Substitutions in a helical minibinder against transketolase

The target, transketolase from a Pseudomonadota bacterium (possibly a single domain of it): MTGLRSIPNLNVFRPADAAETFECWDHAISFDGTPSIIAVSRQKVDPIRKEFTKENKCSAGAYEISRTKSEIDLTILATGSEVNLAIEVSQKLATENIYSKVISMPCHELFDIQKKEYKSKILNETKHKISIEASTTDYWKKYVGENGIAFGIDDFGKSAPYQKIYEHFGLTTINIVKKVKEMINK

The starting binder, 67 residues long: RTEEQLKELAKAIRRFILSVMAFVLVRDMYKEANDDGEFDDVEKAWLEYALEVVDNYFKEFEDALNQ

In silico complex, binder last:
């Protein structure tokens, strides 16, 4: 994924569920000026979209899928199959009075070209931001900033069951919640 | 038909075919997520919308064909 994101004029989509998959396909089909790659999980993926809307939210590259309170402490960015993990983290944090929004970011390239006002609405509501993707973290650092944490995989060559890889790199609800509590309490 | 009209027709056909493939993919993703084999109301709404989008691409193909 990271290598593909280095290619100029290429949209790389990582949809989180079936609804996002369709929105990403619809965007890619309708736009002639930019080639697209759509990376879908081979795993069974629980839906994140609990309501139907005609608005193609993936066309903005990133959008808010949920929040646990009107005033929040944390922004959680995720892509693809990690959006469900981000929602679990958000819900667990709320039980400990840490409130957050979850941003699904199916396409970095589309988000980067949005107007400043939209990007600020997504990124600058909270001081603390984290990202969750089972990939290298460098591309997330421009979004989460120096006060944030990008959770990912920065080691090549692991060949193991998916769950074992996530546990090894700390991509678990328990570990992410622990790290967030340490970050916010600093 | 002009070369430009043939290019627009080919583009419209491609878009229609891809939209059908996208619909099938989404339907299959919803089927795999469901244990009872029935689509719930939200899934039905998404599939109906996806079919509406496919129909719109078909109409674009029809328009290009009739130029």

The site is a helical stretch of the target that presents A18, T21, F22, W25, D26, I29 and S30, flanked by loops carrying D17, D32, K44 and K50 to K54. The binder lays its first helix along this stretch, while its second covers target F22 and reaches target F52. All structures here are models, and the effect of each change on binding comes from calculation, not measurement. Each mutant is made from the incumbent, the best design up to that point.

1. V26T changes a first-helix valine that rests against target A18 and F22. The substitution is predicted to stabilize the complex, and the mutant becomes the incumbent. Threonine keeps both neighbours. Elsewhere, binder E32 reaches target K44, and binder Y49 and Y57 hydrogen-bond to the target backbone at K54 and D26 respectively, although Y49 leaves target F22. The gain may come from this resettling, since the local contacts do not explain it.

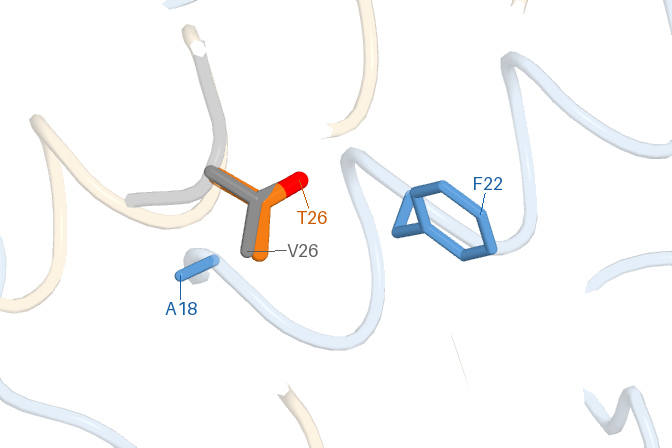
V26T beside target A18 and F22, with the old side chain gray, the new one orange and target residues blue. Throughout, dashed lines are the polar contacts of just the one model drawn; the discussion ignores those that don't recur across predictions.

2. E43D shortens a second-helix glutamate that only grazes target P47. This is predicted to destabilize the complex, so the incumbent stands. Aspartate finds no lasting partner, and binder E32 slips off target K44. Such peripheral changes offer little explanation.

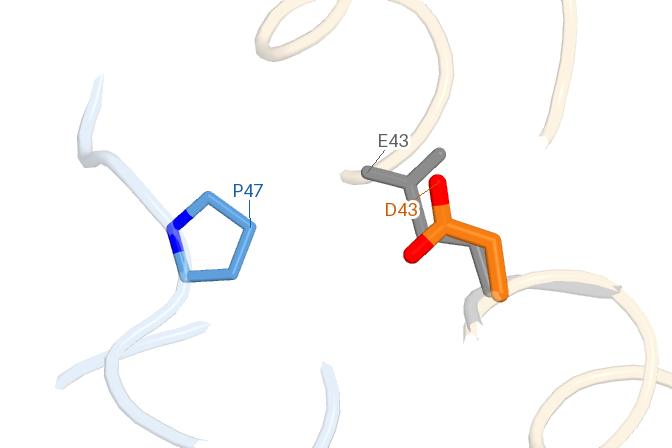
E43D near target P47.

3. R15I replaces a first-helix arginine that lies against target I29 and S30, hydrogen-bonds to their backbone and forms a salt bridge with target D32. A large destabilization is predicted, and the arginine stays. Isoleucine retains only the contact with target I29, and packing shifts along the interface. A short hydrocarbon cannot supply the polar bonds at the end of the target helix, which is probably the main cost.

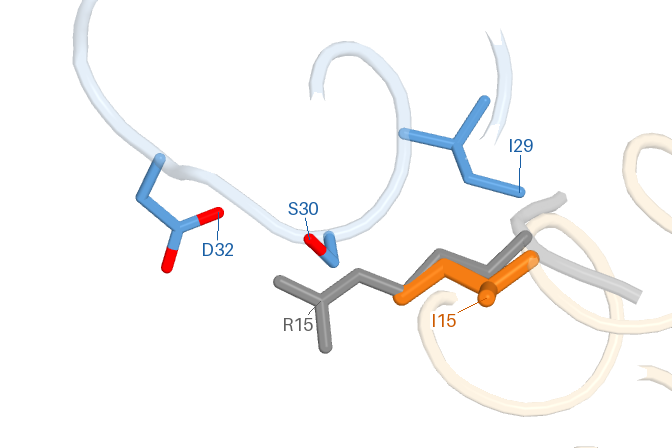
R15I with target I29, S30 and D32.

4. S19L enlarges a first-helix serine that brushes target F22 and I29. The complex is predicted to be less stable, and the mutant is dropped. Leucine touches target F22, W25, D26 and I29, but binder A22, L25 and M29 lose target F22, T21 and D17 respectively. Its bulk seems to lever the neighbouring turns out of place.

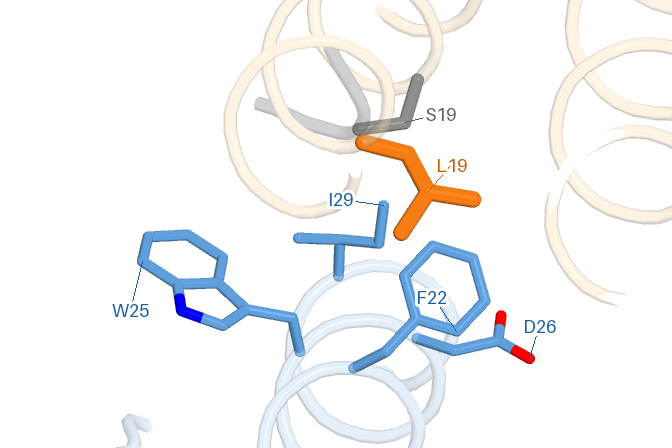
S19L among target F22, W25, D26 and I29.

5. R15H exchanges the arginine that engages target I29, S30 and D32. Predicted stability is about the same, leaving the incumbent in place. Histidine touches target I29 and hydrogen-bonds to target D32. Binder K11 loses its salt bridge to that aspartate, while binder Y57 gains a hydrogen bond to target S30. Set beside isoleucine, this suggests that a polar link to target D32 matters more than arginine itself.

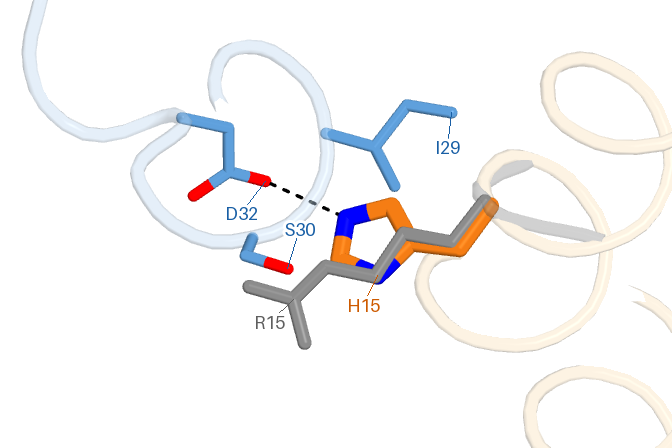
R15H with target I29, S30 and D32.

6. D35Y replaces the aspartate in the binder's loop that pairs with target K44. It is predicted to destabilize the complex and is not kept. Tyrosine makes no persistent contact, and binder E32 also loses the lysine. The likely cost is a salt bridge given up for nothing in return.

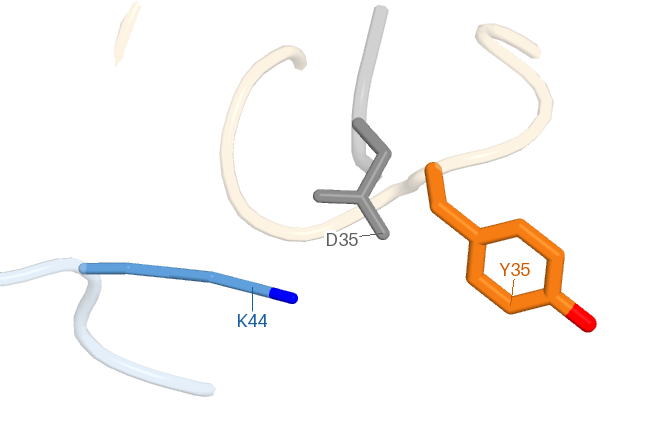
D35Y near target K44.

7. L18V and E32Q alter the first helix, where the leucine touches target W25 and I29 and the glutamate lies against target K44. Together they are predicted to leave stability essentially unchanged, and neither is carried forward. Both new residues keep the same partners, so these contacts appear to tolerate a smaller hydrophobe at 18 and a neutral side chain at 32.

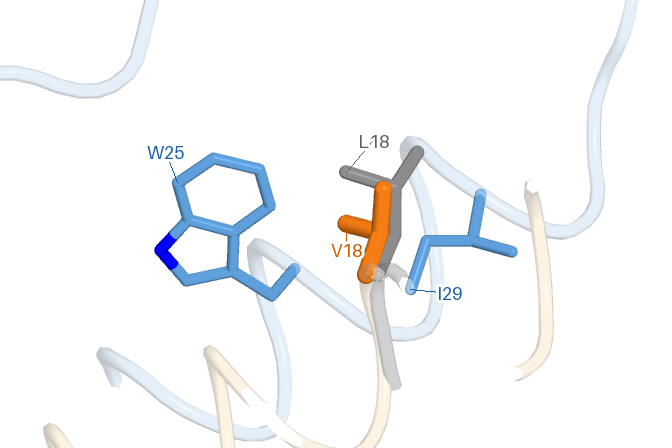
L18V beside target W25 and I29.

8. S19K puts lysine in place of the serine that lightly touches target F22 and I29. The prediction is a strong destabilization, and the incumbent remains. The mutant cannot be placed reliably on the target, so there are no new contacts to interpret. Taken with S19L, the result suggests little room here, and burying a charge may add to the penalty.

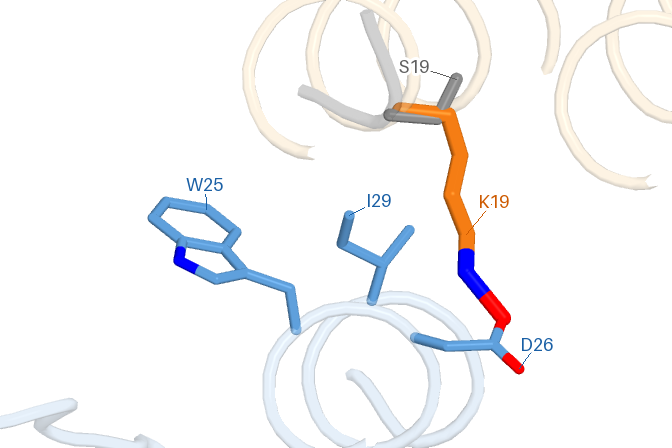
S19K with target W25, D26 and I29.

9. L25I changes a first-helix leucine lying on target T21 and W25, and E52A trims a second-helix glutamate that just reaches target K54. The pair is predicted to be roughly neutral and is not adopted. Isoleucine keeps only target W25, and alanine has no regular partner. Neither lost contact seems essential.

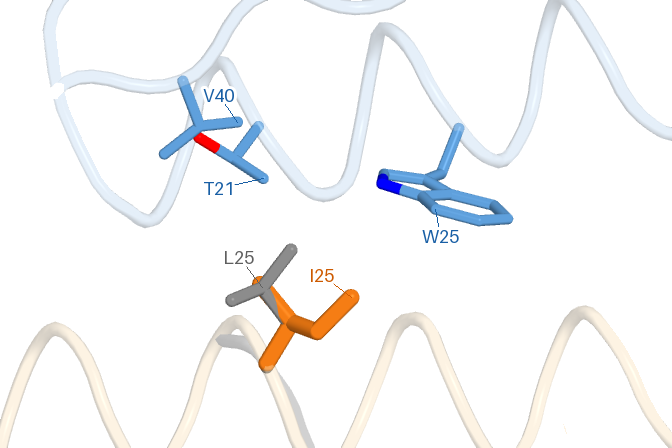
L25I near target T21, W25 and V40.

10. M29I and Y30F fall late in the first helix, where methionine touches target D17, A18 and T21, and tyrosine touches target A18 and P47. They are predicted to destabilize the complex greatly, and both are discarded. Isoleucine loses target D17, phenylalanine loses target P47, and binder E32 leaves target K44. A branched side chain may fit less well than flexible methionine, but the missing tyrosine hydroxyl could also matter.

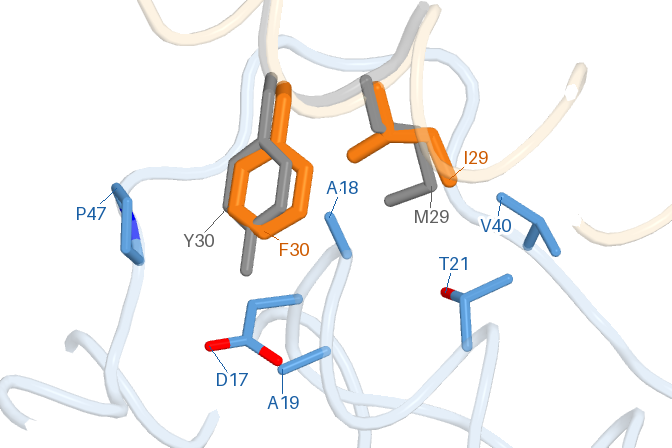
M29I and Y30F with target D17, A18, A19, T21, V40 and P47.

11. D35N and E43Q turn two binder acids into amides, the first paired with target K44 and the second skimming target P47. Little change in stability is predicted, so the incumbent holds. Asparagine hydrogen-bonds to the lysine, and glutamine still skims the proline. In light of D35Y, position 35 seems to need a polar link to target K44, though not necessarily a charged one.

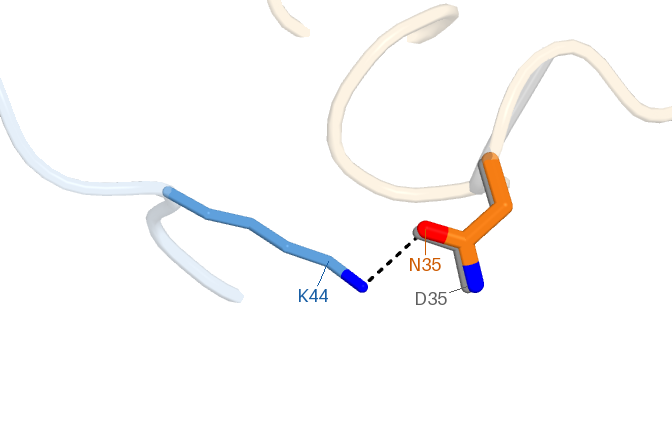
D35N beside target K44.

12. E32P replaces the first-helix glutamate next to target K44, and A50G removes a second-helix methyl group that sits on target F22. This mutant is predicted to form a much less stable complex and is set aside. Both contacts become marginal, and the first helix shifts, with binder L25, T26 and M29 losing target T21, A18 and D17 respectively. Proline and glycine both tend to weaken helices, so either could be responsible.

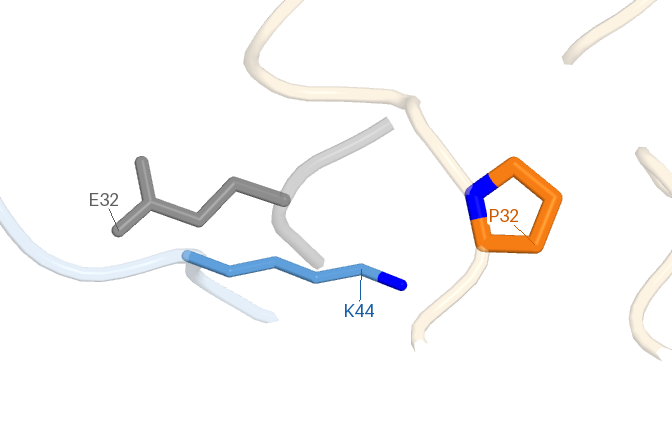
E32P near target K44, with the old binder laid onto the new pose.

13. M29Y swaps the methionine lying against target D17, A18 and T21 for an aromatic residue. It is predicted to destabilize the complex severely, so methionine stays. Tyrosine keeps target A18 and T21, reaches target V40 and V45, and hydrogen-bonds to the backbone of target S41. However, it loses target D17, while binder E32 and Y49 give up their target K44 contact and K54 backbone bond. The ring apparently finds room at the expense of the surrounding fit.

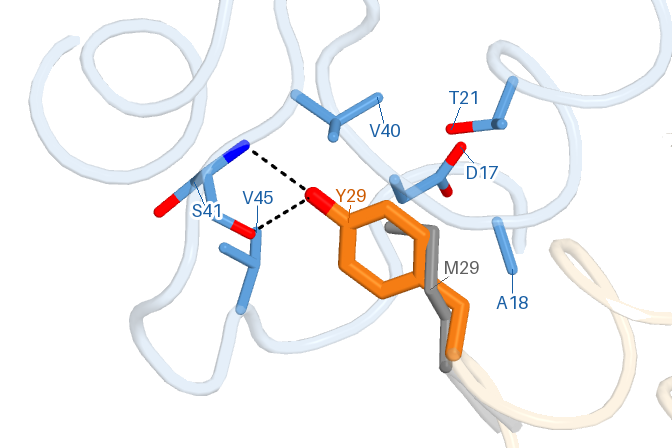
M29Y among target D17, A18, T21, V40, S41 and V45.

14. A22L and L25F enlarge the middle of the first helix, where alanine meets target F22 and W25, and leucine meets target T21 and W25. Predicted stability falls, and neither is retained. The new leucine extends to target D26 and I29, and phenylalanine keeps its predecessor's partners, but binder T26 loses target A18 and F22. The added bulk probably displaces the helix, though the two effects cannot be separated.

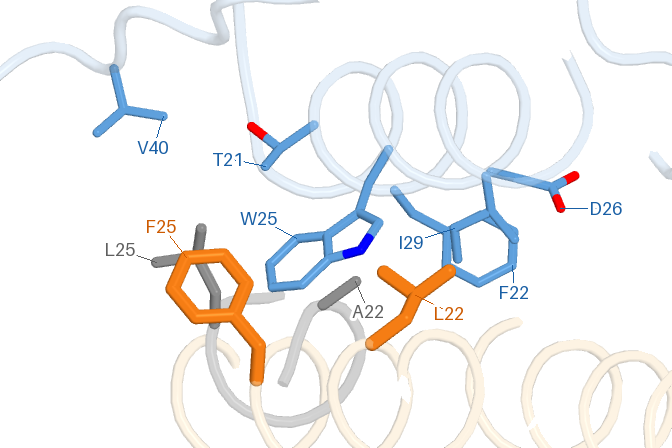
A22L and L25F with target T21, F22, W25, D26, I29 and V40.

15. A22N and E32M replace the alanine on target F22 and W25 and the glutamate on target K44. The pair is predicted to stabilize the complex, and both join V26T in the incumbent. Asparagine keeps the aromatic contacts and hydrogen-bonds to the backbone of target F22, while methionine stays against the lysine. Binder W46 and Y49 also close onto target F22, although binder Y49 and Y57 lose their bonds to the target backbone. The asparagine's bond is a plausible contributor, but neither substitution is tested alone.

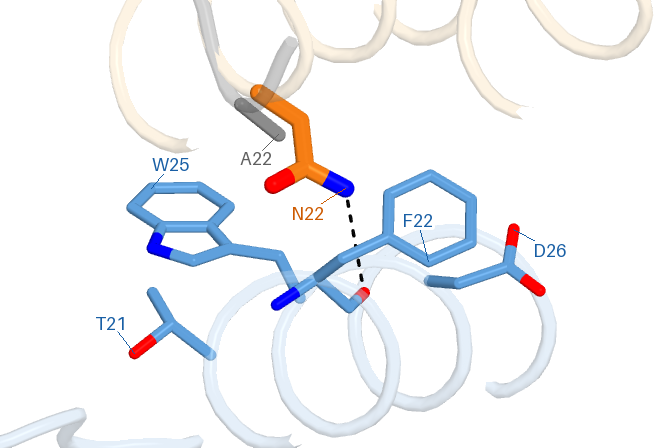
A22N beside target T21, F22, W25 and D26.

16. M29Q and E43Q change the methionine on target D17, A18 and T21 and the glutamate at the edge of target P47. Destabilization is predicted, and the incumbent is unchanged. Binder Q29 hydrogen-bonds to target T21 but loses target D17, Q43 still grazes the proline, and binder V53 leaves target F22. Because E43Q was tolerated alongside D35N, suspicion falls on position 29, where every replacement has lost the target D17 contact.

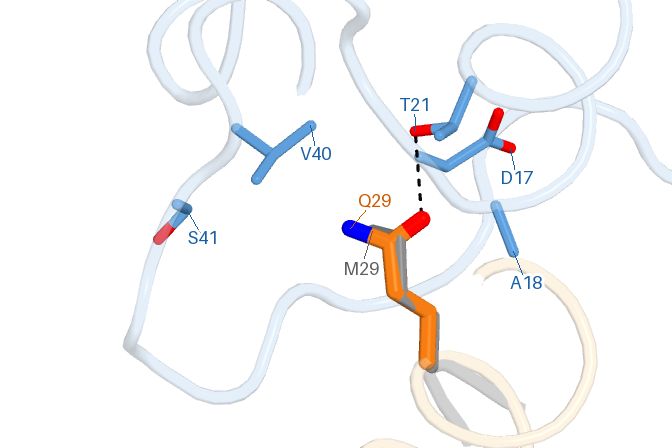
M29Q with target D17, A18, T21, V40 and S41.

17. N22S shortens the asparagine that touches target W25 and bonds to the backbone of target F22, while A45L enlarges a second-helix alanine on target F52. The combination is predicted to destabilize the complex and goes no further. Serine keeps only target W25, and leucine finds no additional partner. Losing both the bond and the packing at target F22 is a likely cause, though crowding at binder position 45 is not excluded.

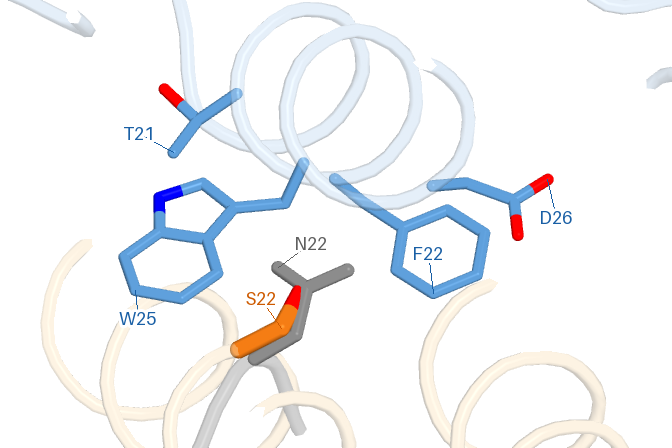
N22S beside target T21, F22, W25 and D26.

18. L18E puts an acid in place of a first-helix leucine that, in this incumbent, rests on target I29. The complex is predicted to be more stable, and the substitution is kept. Glutamate still touches that isoleucine and now hydrogen-bonds to target W25. Binder M21 and R15 gain packing with target W25 and S30 respectively, while binder Y57 loses its bond to the serine. The glutamate's methylenes probably preserve the packing while its carboxylate accepts a bond from the indole NH.

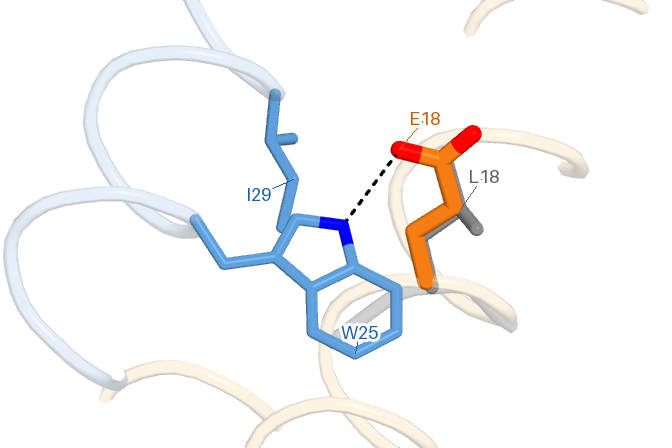
L18E beside target W25 and I29.

The best design carries L18E, A22N, V26T and E32M, and is predicted to form a far more stable complex than the starting binder, with a confidently modelled interface.

Its sequence: RTEEQLKELAKAIRRFIESVMNFVLTRDMYKMANDDGEFDDVEKAWLEYALEVVDNYFKEFEDALNQ

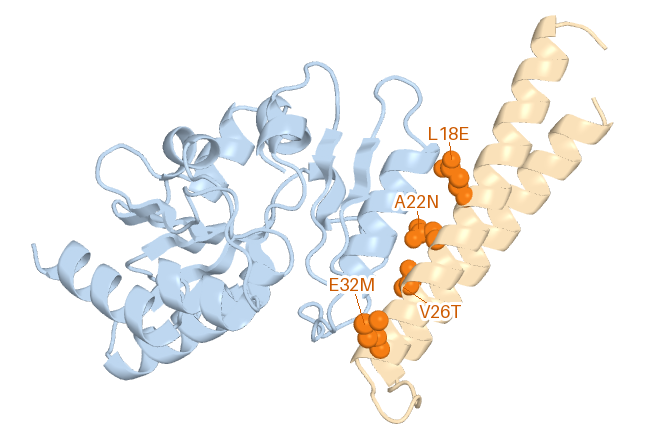
The final complex, with the target pale blue, the binder pale orange and side chains that differ from the start as orange spheres.

The predictions favor a binder that covers target F22, W25 and I29 closely and places polar groups where they can find partners. On the first helix, that means glutamate at 18 for target W25, asparagine at 22 for the backbone of target F22, an aliphatic residue at 25, threonine at 26, and methionine at 29 to span target D17, A18 and T21. Methionine at 32 lies against target K44, though its predicted benefit is seen only together with asparagine at 22. On the second helix, binder W46, Y49, A50 and V53 enclose target F22, an arrangement these mutants probe only lightly.

At the ends of the interface, the models prefer arginine or histidine at binder position 15 for target D32, and aspartate or asparagine at 35 for target K44. They disfavor breaking those links, long side chains at 19, replacing the methionine at 29 and shortening the glutamate at 43. The same goes for added bulk at 22 and 25 together, and for proline at 32 with glycine at 50. A larger side chain that reaches more of this target often does so at its neighbours' expense, and predicted stability then falls.